Engineer: A methionine in a target loop sits amid the side chains of this nanobody. The target is a hydrogenase maturation protease from Halobacteroidaceae, possibly one domain of it.

Target sequence: MGYELAVVGLGNTSRQDRGIGIYLLDSLQDRFSKYPIKFINGGVDGRDLFNLLQQLTVKKVIVLDTVEKIESPGSLNYLTMALDQAGRLEKLMIITIEVFETDWGSELSFPLVKKYKEISTEIESVIEQMLTRPLRINP

Starting nanobody: QLQLVESGGGLVQAGGSLRLSCTASGSVSQMQWFRQGPGKEREFVAVIYDFIGRAWYVDSVKGRFTISRDNAKNTLYLQMNSLKSEDTAVYYCAAILGPWDDDLYWGKGTRVTVSS

Backbone model:
């Protein structure tokens, strides 16, 4: 039985809030340990992300990324696009997390620490929705 | 109903450049470029994925093609430089109306032919 969903985290745990996508992988993997979900550290800048995604044999992909355009740290933005995987169009969802501090450092900023559980819970809800809803992109 | 209209295709010599445009008749949440070469299946080319224009490309065009979007005009662009014969294809614009929609809308395509 293969994986139905891949969750790919992008980030840099040496740059404070830029690490949140990687930290979330660990907690989400624990939460969904009995589900057909592959959790992948996609690297710092996502430069090879599309090559990585082309090698996956899953139907659905979530990418956890960060963005510095600050309005409210911990806010999530959603972007959906088609992913061509082995001749099939599959849905790719990118969740970007607004960050507050991105200087050198191994700890999340206080605003993100305060919101970590809320962020994780919202992402868990998205994962659950994607596991239970057949996603097809009709050509 | 949503319409996507591509333009800018044509005949160009290898090493040359073309700029493709795709205009959407209404609001869309995502626009992408695909292409289909002779006798081949459709393949992904490029997408813009965040509000600051960060983009992903298929490896074969990385460094040569640049995708951009003008939100005020609902128009997606593909600047294609250093064109190669393997870039010969019909180029299609595709759009998704919202992040939870399952439908992908396609334009009619614009033909690009790269001669050696």
């Amino acid at each position: 039985m293969g994986y139905e969903l891949a969750v790919v985290g992008l980030g840099n745990t040496s740059r404070q809030d830029r690490g949140i996508g990687i930290y979330l992988l660990d907690s989400l993997q624990d939460r969904f340990s009995k589900y057909p979900i592959k959790f992948i550290n996609g690297g710092v800048d996502g430069r090879d992300l599309f090559n990585l995604l082309q090698q996956l044999t899953v139907k659905k992909v979530i990418v956890l990324d960060t963005v510095e355009k600050i309005e409210s740290p911990g806010s999530l933005n959603y972007l959906t696009m088609a992913l061509d995987q082995a001749g099939r169009l599959e849905k790719l969802m990118i969740i970007t997390i607004e960050v507050f501090e991105t200087d050198w450092g191994s700890e999340l900023s206080f605003p993100l620490v305060k919101k970590y559980k809320e962020i994780s819970t919202e992402i868990e809800s998205v994962i659950e929705q994607m596991l239970t809803r057949p996603l097809r992109i009709n050509p | 109903q949503l319409q996507l209209v591509e333009s800018g295709g044509g005949l160009v010599q290898a090493g040359g450049s073309l700029r493709l445009s795709c205009t959407a008749s209404g609001s869309v949440s995502q626009m992408q470029w695909f292409r289909q070469g002779p006798g081949k299946e459709r393949e992904f080319v490029a997408v813009i994925y965040d509000f600051i224009g960060r983009a992903w490309y298929v490896d074969s065009v990385k460094g040569r093609f640049t995708i951009s979007r003008d939100n005020a005009k609902n128009t997606l662009y593909l600047q294609m430089n250093s064109l190669k014969s393997e870039d010969t294809a019909v180029y299609y614009c595709a759009a998704i109306l919202g992040p939870w929609d399952d439908d992908l809308y396609w334009g009619k395509g614009t033909r690009v032919t790269v001669s050696s």

Analyst: That is target M81, numbering each chain sequentially rather than by an antibody scheme. The structures, and whether each change helps or hurts binding, are computed predictions that no measurement has confirmed.

Engineer: The first round is Q32R+D102E. Binder Q32 rests against target M81 and A82 and hydrogen-bonds to the A82 backbone, while binder D102 only grazes target K91, P134 and R136. What happens?

Analyst: The pair is expected to reduce affinity, and no reliable pose emerges. Arginine may fit poorly against that loop, but the two effects cannot be separated.

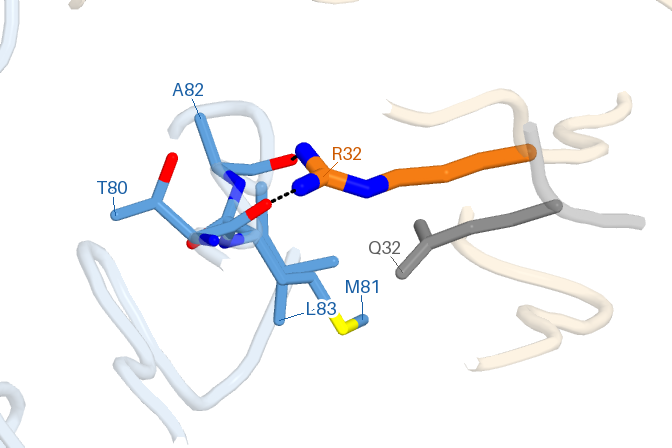
Q32R near target T80, M81, A82 and L83, with the old side chain gray, the new one orange and target residues blue. The close-ups each come from a single predicted structure, whose polar contacts are dashed; the text follows the consensus of the predictions, so the two can differ.

Engineer: What about R54G? Binder R54 forms a salt bridge with target D65, but lies near the target's positive R18.

Analyst: It is predicted to be damaging. The binding geometry becomes uncertain, and losing the salt bridge probably outweighs any relief from repulsion.

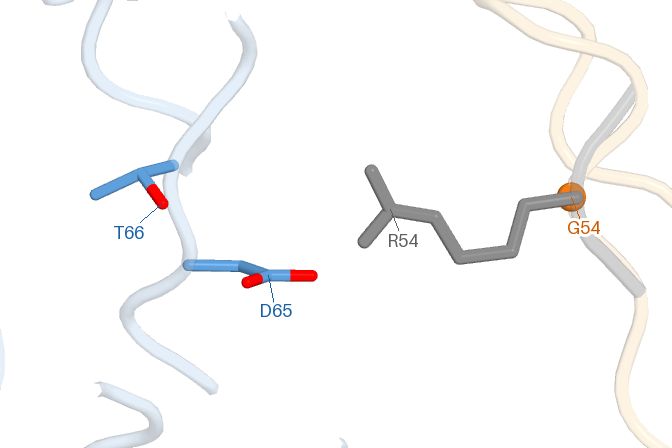
R54G, laid onto the parent's pose, beside target D65 and T66.

Engineer: And F51L, where the binder's ring leans on N77 in a target strand?

Analyst: Leucine is predicted to be tolerated, with no clear gain, so the parent sequence stays. It also touches N77, suggesting that this contact needs no ring.

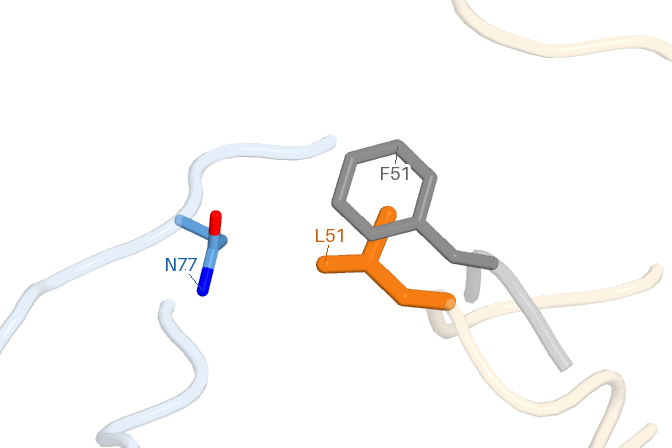
F51L beside target N77.

Engineer: Binder W100 lies against target M93 and Q129, with a backbone hydrogen bond to R133. How does W100E fare?

Analyst: It is expected to reduce affinity. The variant cannot be placed with confidence, but a charged carboxylate is plausibly a poor substitute for a broad ring beside methionine.

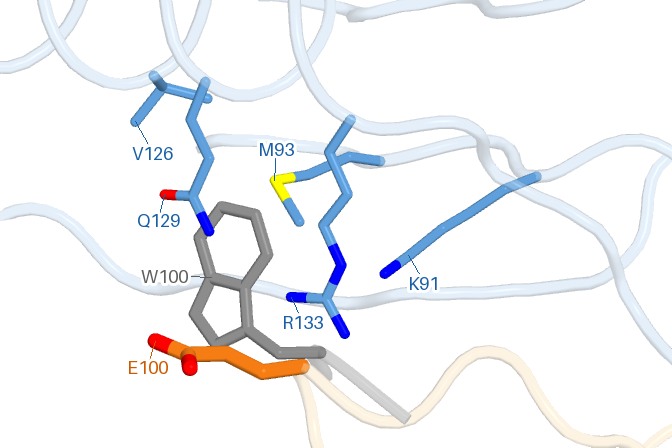
W100E, laid onto the parent's pose, with target K91, M93, V126, Q129 and R133.

Engineer: Next is Y49F+P99L. Binder Y49 hydrogen-bonds to target D65 and touches L79 and I94. Binder P99 makes backbone hydrogen bonds with target T80 and K91.

Analyst: Together they are expected to enhance affinity greatly, and both enter the parent sequence. F49 contacts target L79, M81 and I94, while L99 lies along target Y78, L79 and T80 and keeps the K91 bond. Elsewhere, binder I52 gains target L79, and binder R54 is no longer close to target R18. Better nonpolar packing is a likely reason, though neither change can take the credit alone.

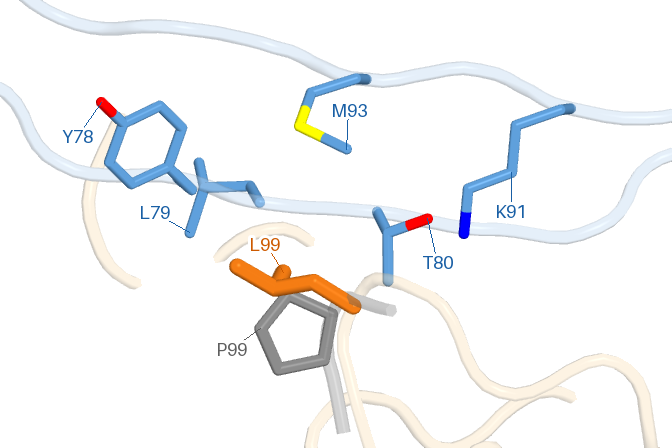
P99L among target Y78, L79, T80, K91 and M93.

Engineer: Binder W100 now touches target M93, V126, Q129, M130 and R133. What does W100F do?

Analyst: That change is predicted to be damaging. Phenylalanine keeps the other partners but loses both the packing and the backbone bond with R133, perhaps because the smaller ring cannot span the site.

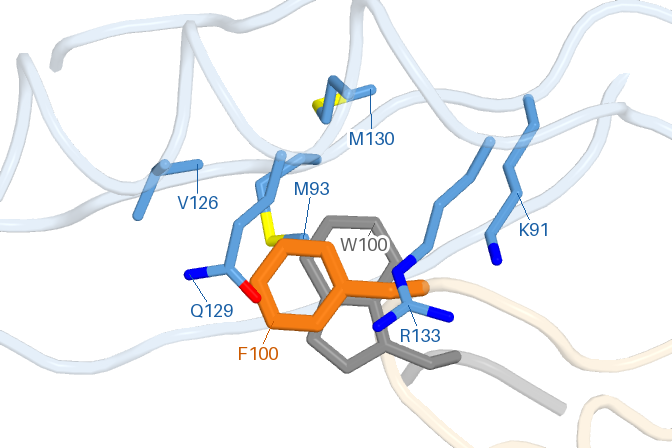
W100F with target K91, M93, V126, Q129, M130 and R133.

Engineer: And L99V, where the binder's leucine covers target Y78, L79 and T80?

Analyst: Valine is predicted to be advantageous and is carried forward. It retains those contacts and the bond to target K91, and adds M93. Its compact, beta-branched shape may fit better against these strands.

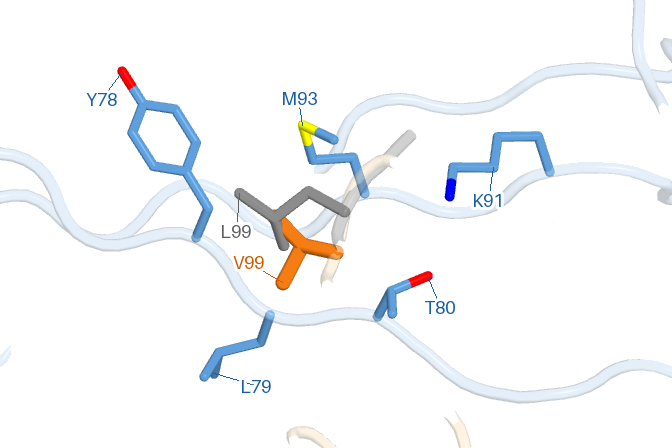
L99V among target Y78, L79, T80, K91 and M93.

Engineer: With V99 next door, binder W100 has the same partners as before. How does W100F fare here?

Analyst: It is expected to reduce affinity sharply. The ring touches only target Y78 and M93, losing R133 and the helix residues V126, Q129 and M130. Tryptophan's size seems to help tie strand, helix and loop together.

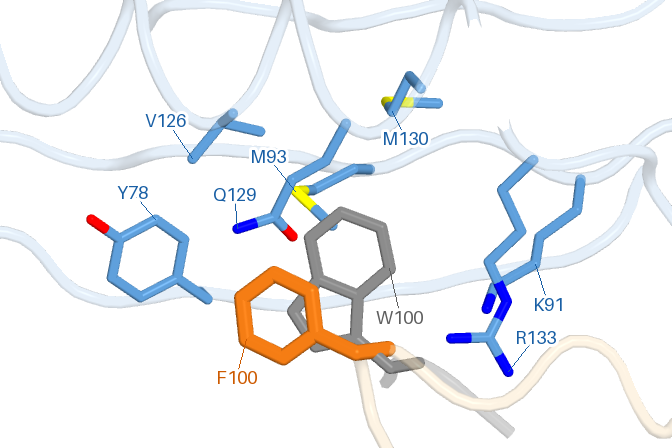
W100F with target Y78, K91, M93, V126, Q129, M130 and R133.

Engineer: In the parent sequence, binder F51 meets target V67, K69 and N77. What about F51W?

Analyst: The change is predicted to be severely damaging. Tryptophan trades those partners for target L79, and binder Q32 and F34 lose their packing against target A82. The extra bulk may shift the wider interface.

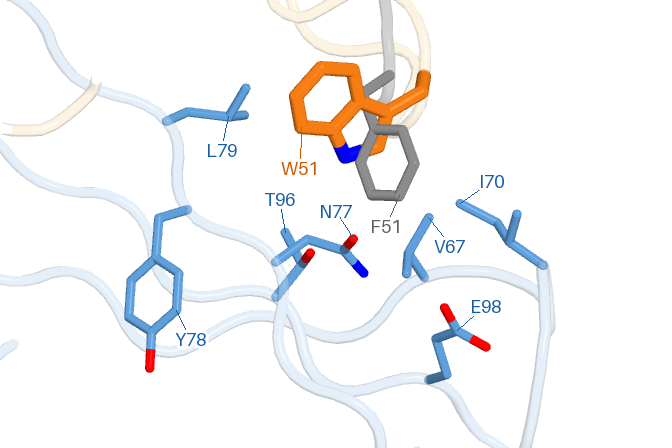
F51W near target V67, I70, N77 and L79.

Engineer: Then W56V+W100V? Binder W56 contacts target L49, F50, L53, M81 and L92, and binder W100 stretches from target M93 to the helix and R133.

Analyst: This pair is expected to reduce affinity greatly, and no dependable pose results. Valines probably leave both hydrophobic patches underfilled, though the share of each is unknown.

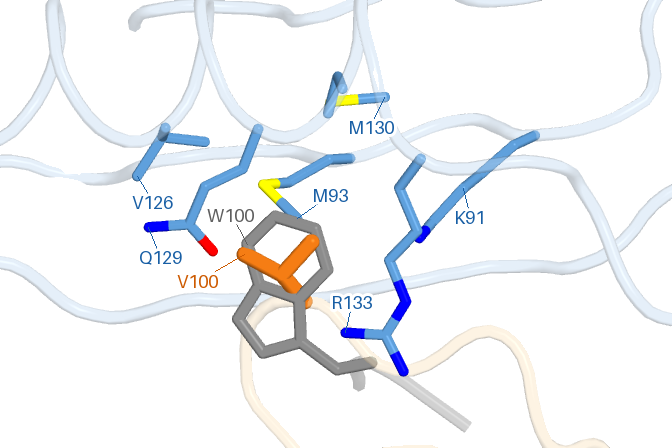
W100V with target K91, M93, V126, Q129, M130 and R133.

Engineer: What about W56Y alone, replacing the binder's tryptophan on that patch around target F50?

Analyst: Tyrosine is predicted to be damaging. It keeps target F50, reaches I94 and hydrogen-bonds to D65, but gives up L49, L53, M81 and L92. The polar bond apparently does not repay the lost nonpolar contact.

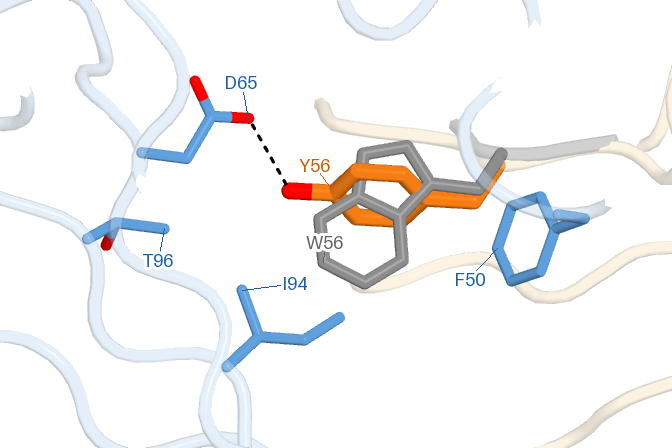
W56Y, with the old binder laid onto the new pose, near target F50, D65, I94 and T96.

Engineer: Binder I52 nestles among target V67, L79, I94 and T96. What follows from I52R?

Analyst: It is expected to reduce affinity steeply. Arginine forms a salt bridge with target D65, but approaches the positive R18 and loses isoleucine's packing. This largely nonpolar spot seems ill suited to a charge.

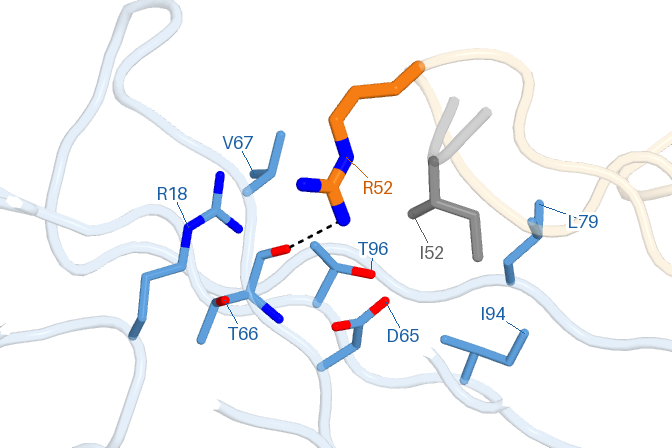
I52R with target R18, D65, V67, L79, I94 and T96.

Engineer: And Q32L+F51Q? Binder Q32 still holds target M81 and A82, and binder F51 touches target V67, K69 and N77.

Analyst: The combination is predicted to be highly damaging. L32 keeps only target M81, its side chain unable to hydrogen-bond to A82, and Q51 touches only target L79. Either loss could be responsible.

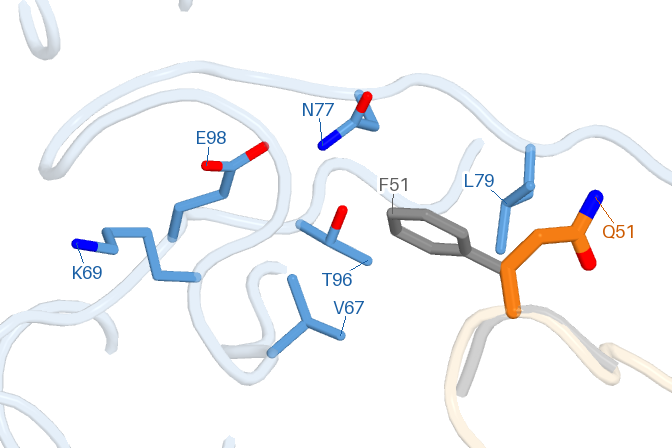
F51Q near target V67, K69, N77 and L79.

Engineer: How about D101G+D103S? Binder D101 just brushes target K91 and R133, and binder D103 has no consistent partner.

Analyst: These changes are expected to reduce affinity. G101 makes only glancing contact, S103 hydrogen-bonds to target N138, and contacts elsewhere are both gained and lost. They offer no clear explanation, though glycine might loosen the binder's loop.

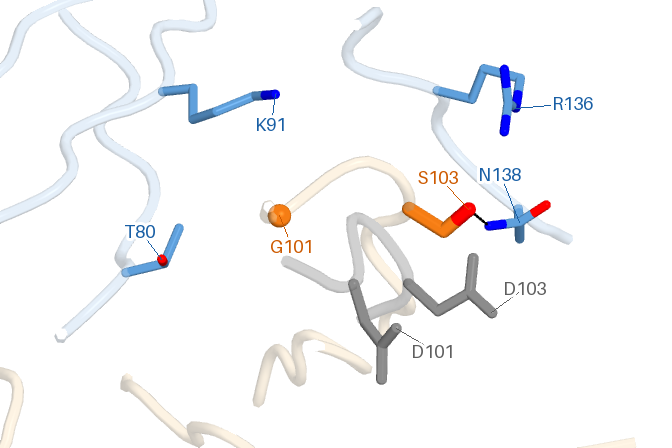
D101G+D103S near target T80, K91, R136 and N138.

Engineer: What does F51I do, in place of the binder's ring against target V67, K69 and N77?

Analyst: Isoleucine is expected to enhance affinity and joins the parent sequence. It contacts target I70 instead. That alone does not explain the gain. Branching may matter, since leucine made little difference, although that was in an earlier parent sequence.

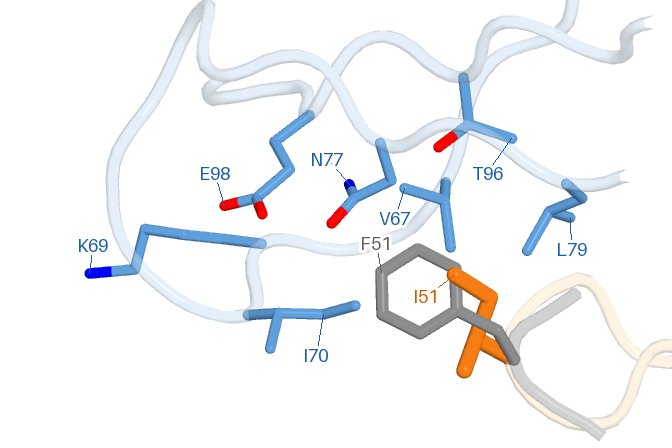
F51I near target V67, K69, I70 and N77.

Engineer: Binder D102 now forms a salt bridge with target R133 and lies against R136, with a backbone hydrogen bond to it. What about D102E alone?

Analyst: It is predicted to be damaging. Glutamate loses those contacts and sits near the target's negative E90. The charge is unchanged, so the extra length probably misplaces it.

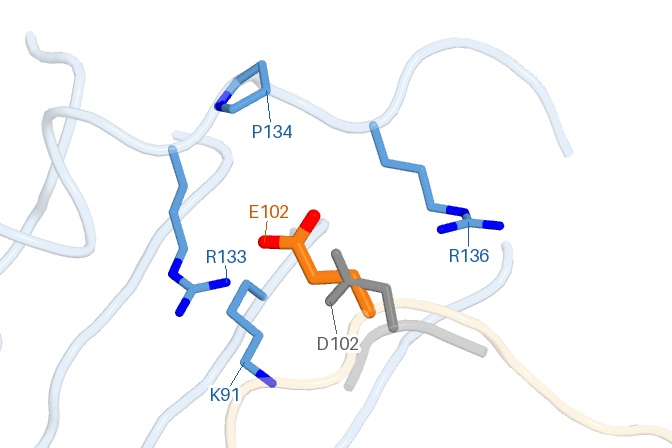
D102E near target K91, R133, P134 and R136.

Engineer: Which variant ranks highest overall?

Analyst: The one carrying Y49F+F51I+P99V, which is predicted to bind far better than the start and has a confidently modelled interface.

Its sequence: QLQLVESGGGLVQAGGSLRLSCTASGSVSQMQWFRQGPGKEREFVAVIFDIIGRAWYVDSVKGRFTISRDNAKNTLYLQMNSLKSEDTAVYYCAAILGVWDDDLYWGKGTRVTVSS

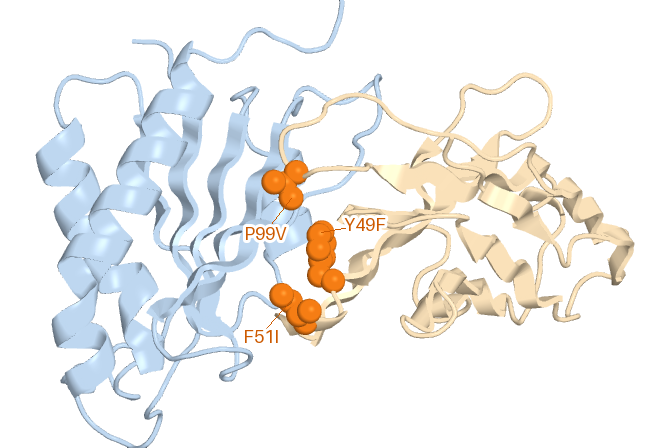
The whole final complex, with the target pale blue, the binder pale orange and the side chains of Y49F+F51I+P99V as orange spheres.

Engineer: So what does this target want from a binder?

Analyst: The predictions favor closely fitted hydrophobic side chains around target L79, M81 and I94, including isoleucine at binder position 52 and phenylalanine at 49, though the latter is assessed only in a pair. They favor compact, beta-branched residues at binder 51 and 99. Tryptophan is preferred at binder 56, against the target helix bearing F50, and at binder 100, between target M93 and the helix bearing M130.

Around this core, the models keep the binder's polar anchors: Q32 to the target's A82 backbone, R54 to target D65 and D102 to target R133. They disfavor shrinking either tryptophan, adding bulk at binder 51, placing arginine at 52, removing the side chain at 54 or lengthening the acid at 102. In these predictions, a new hydrogen bond or salt bridge does not make up for lost hydrophobic packing.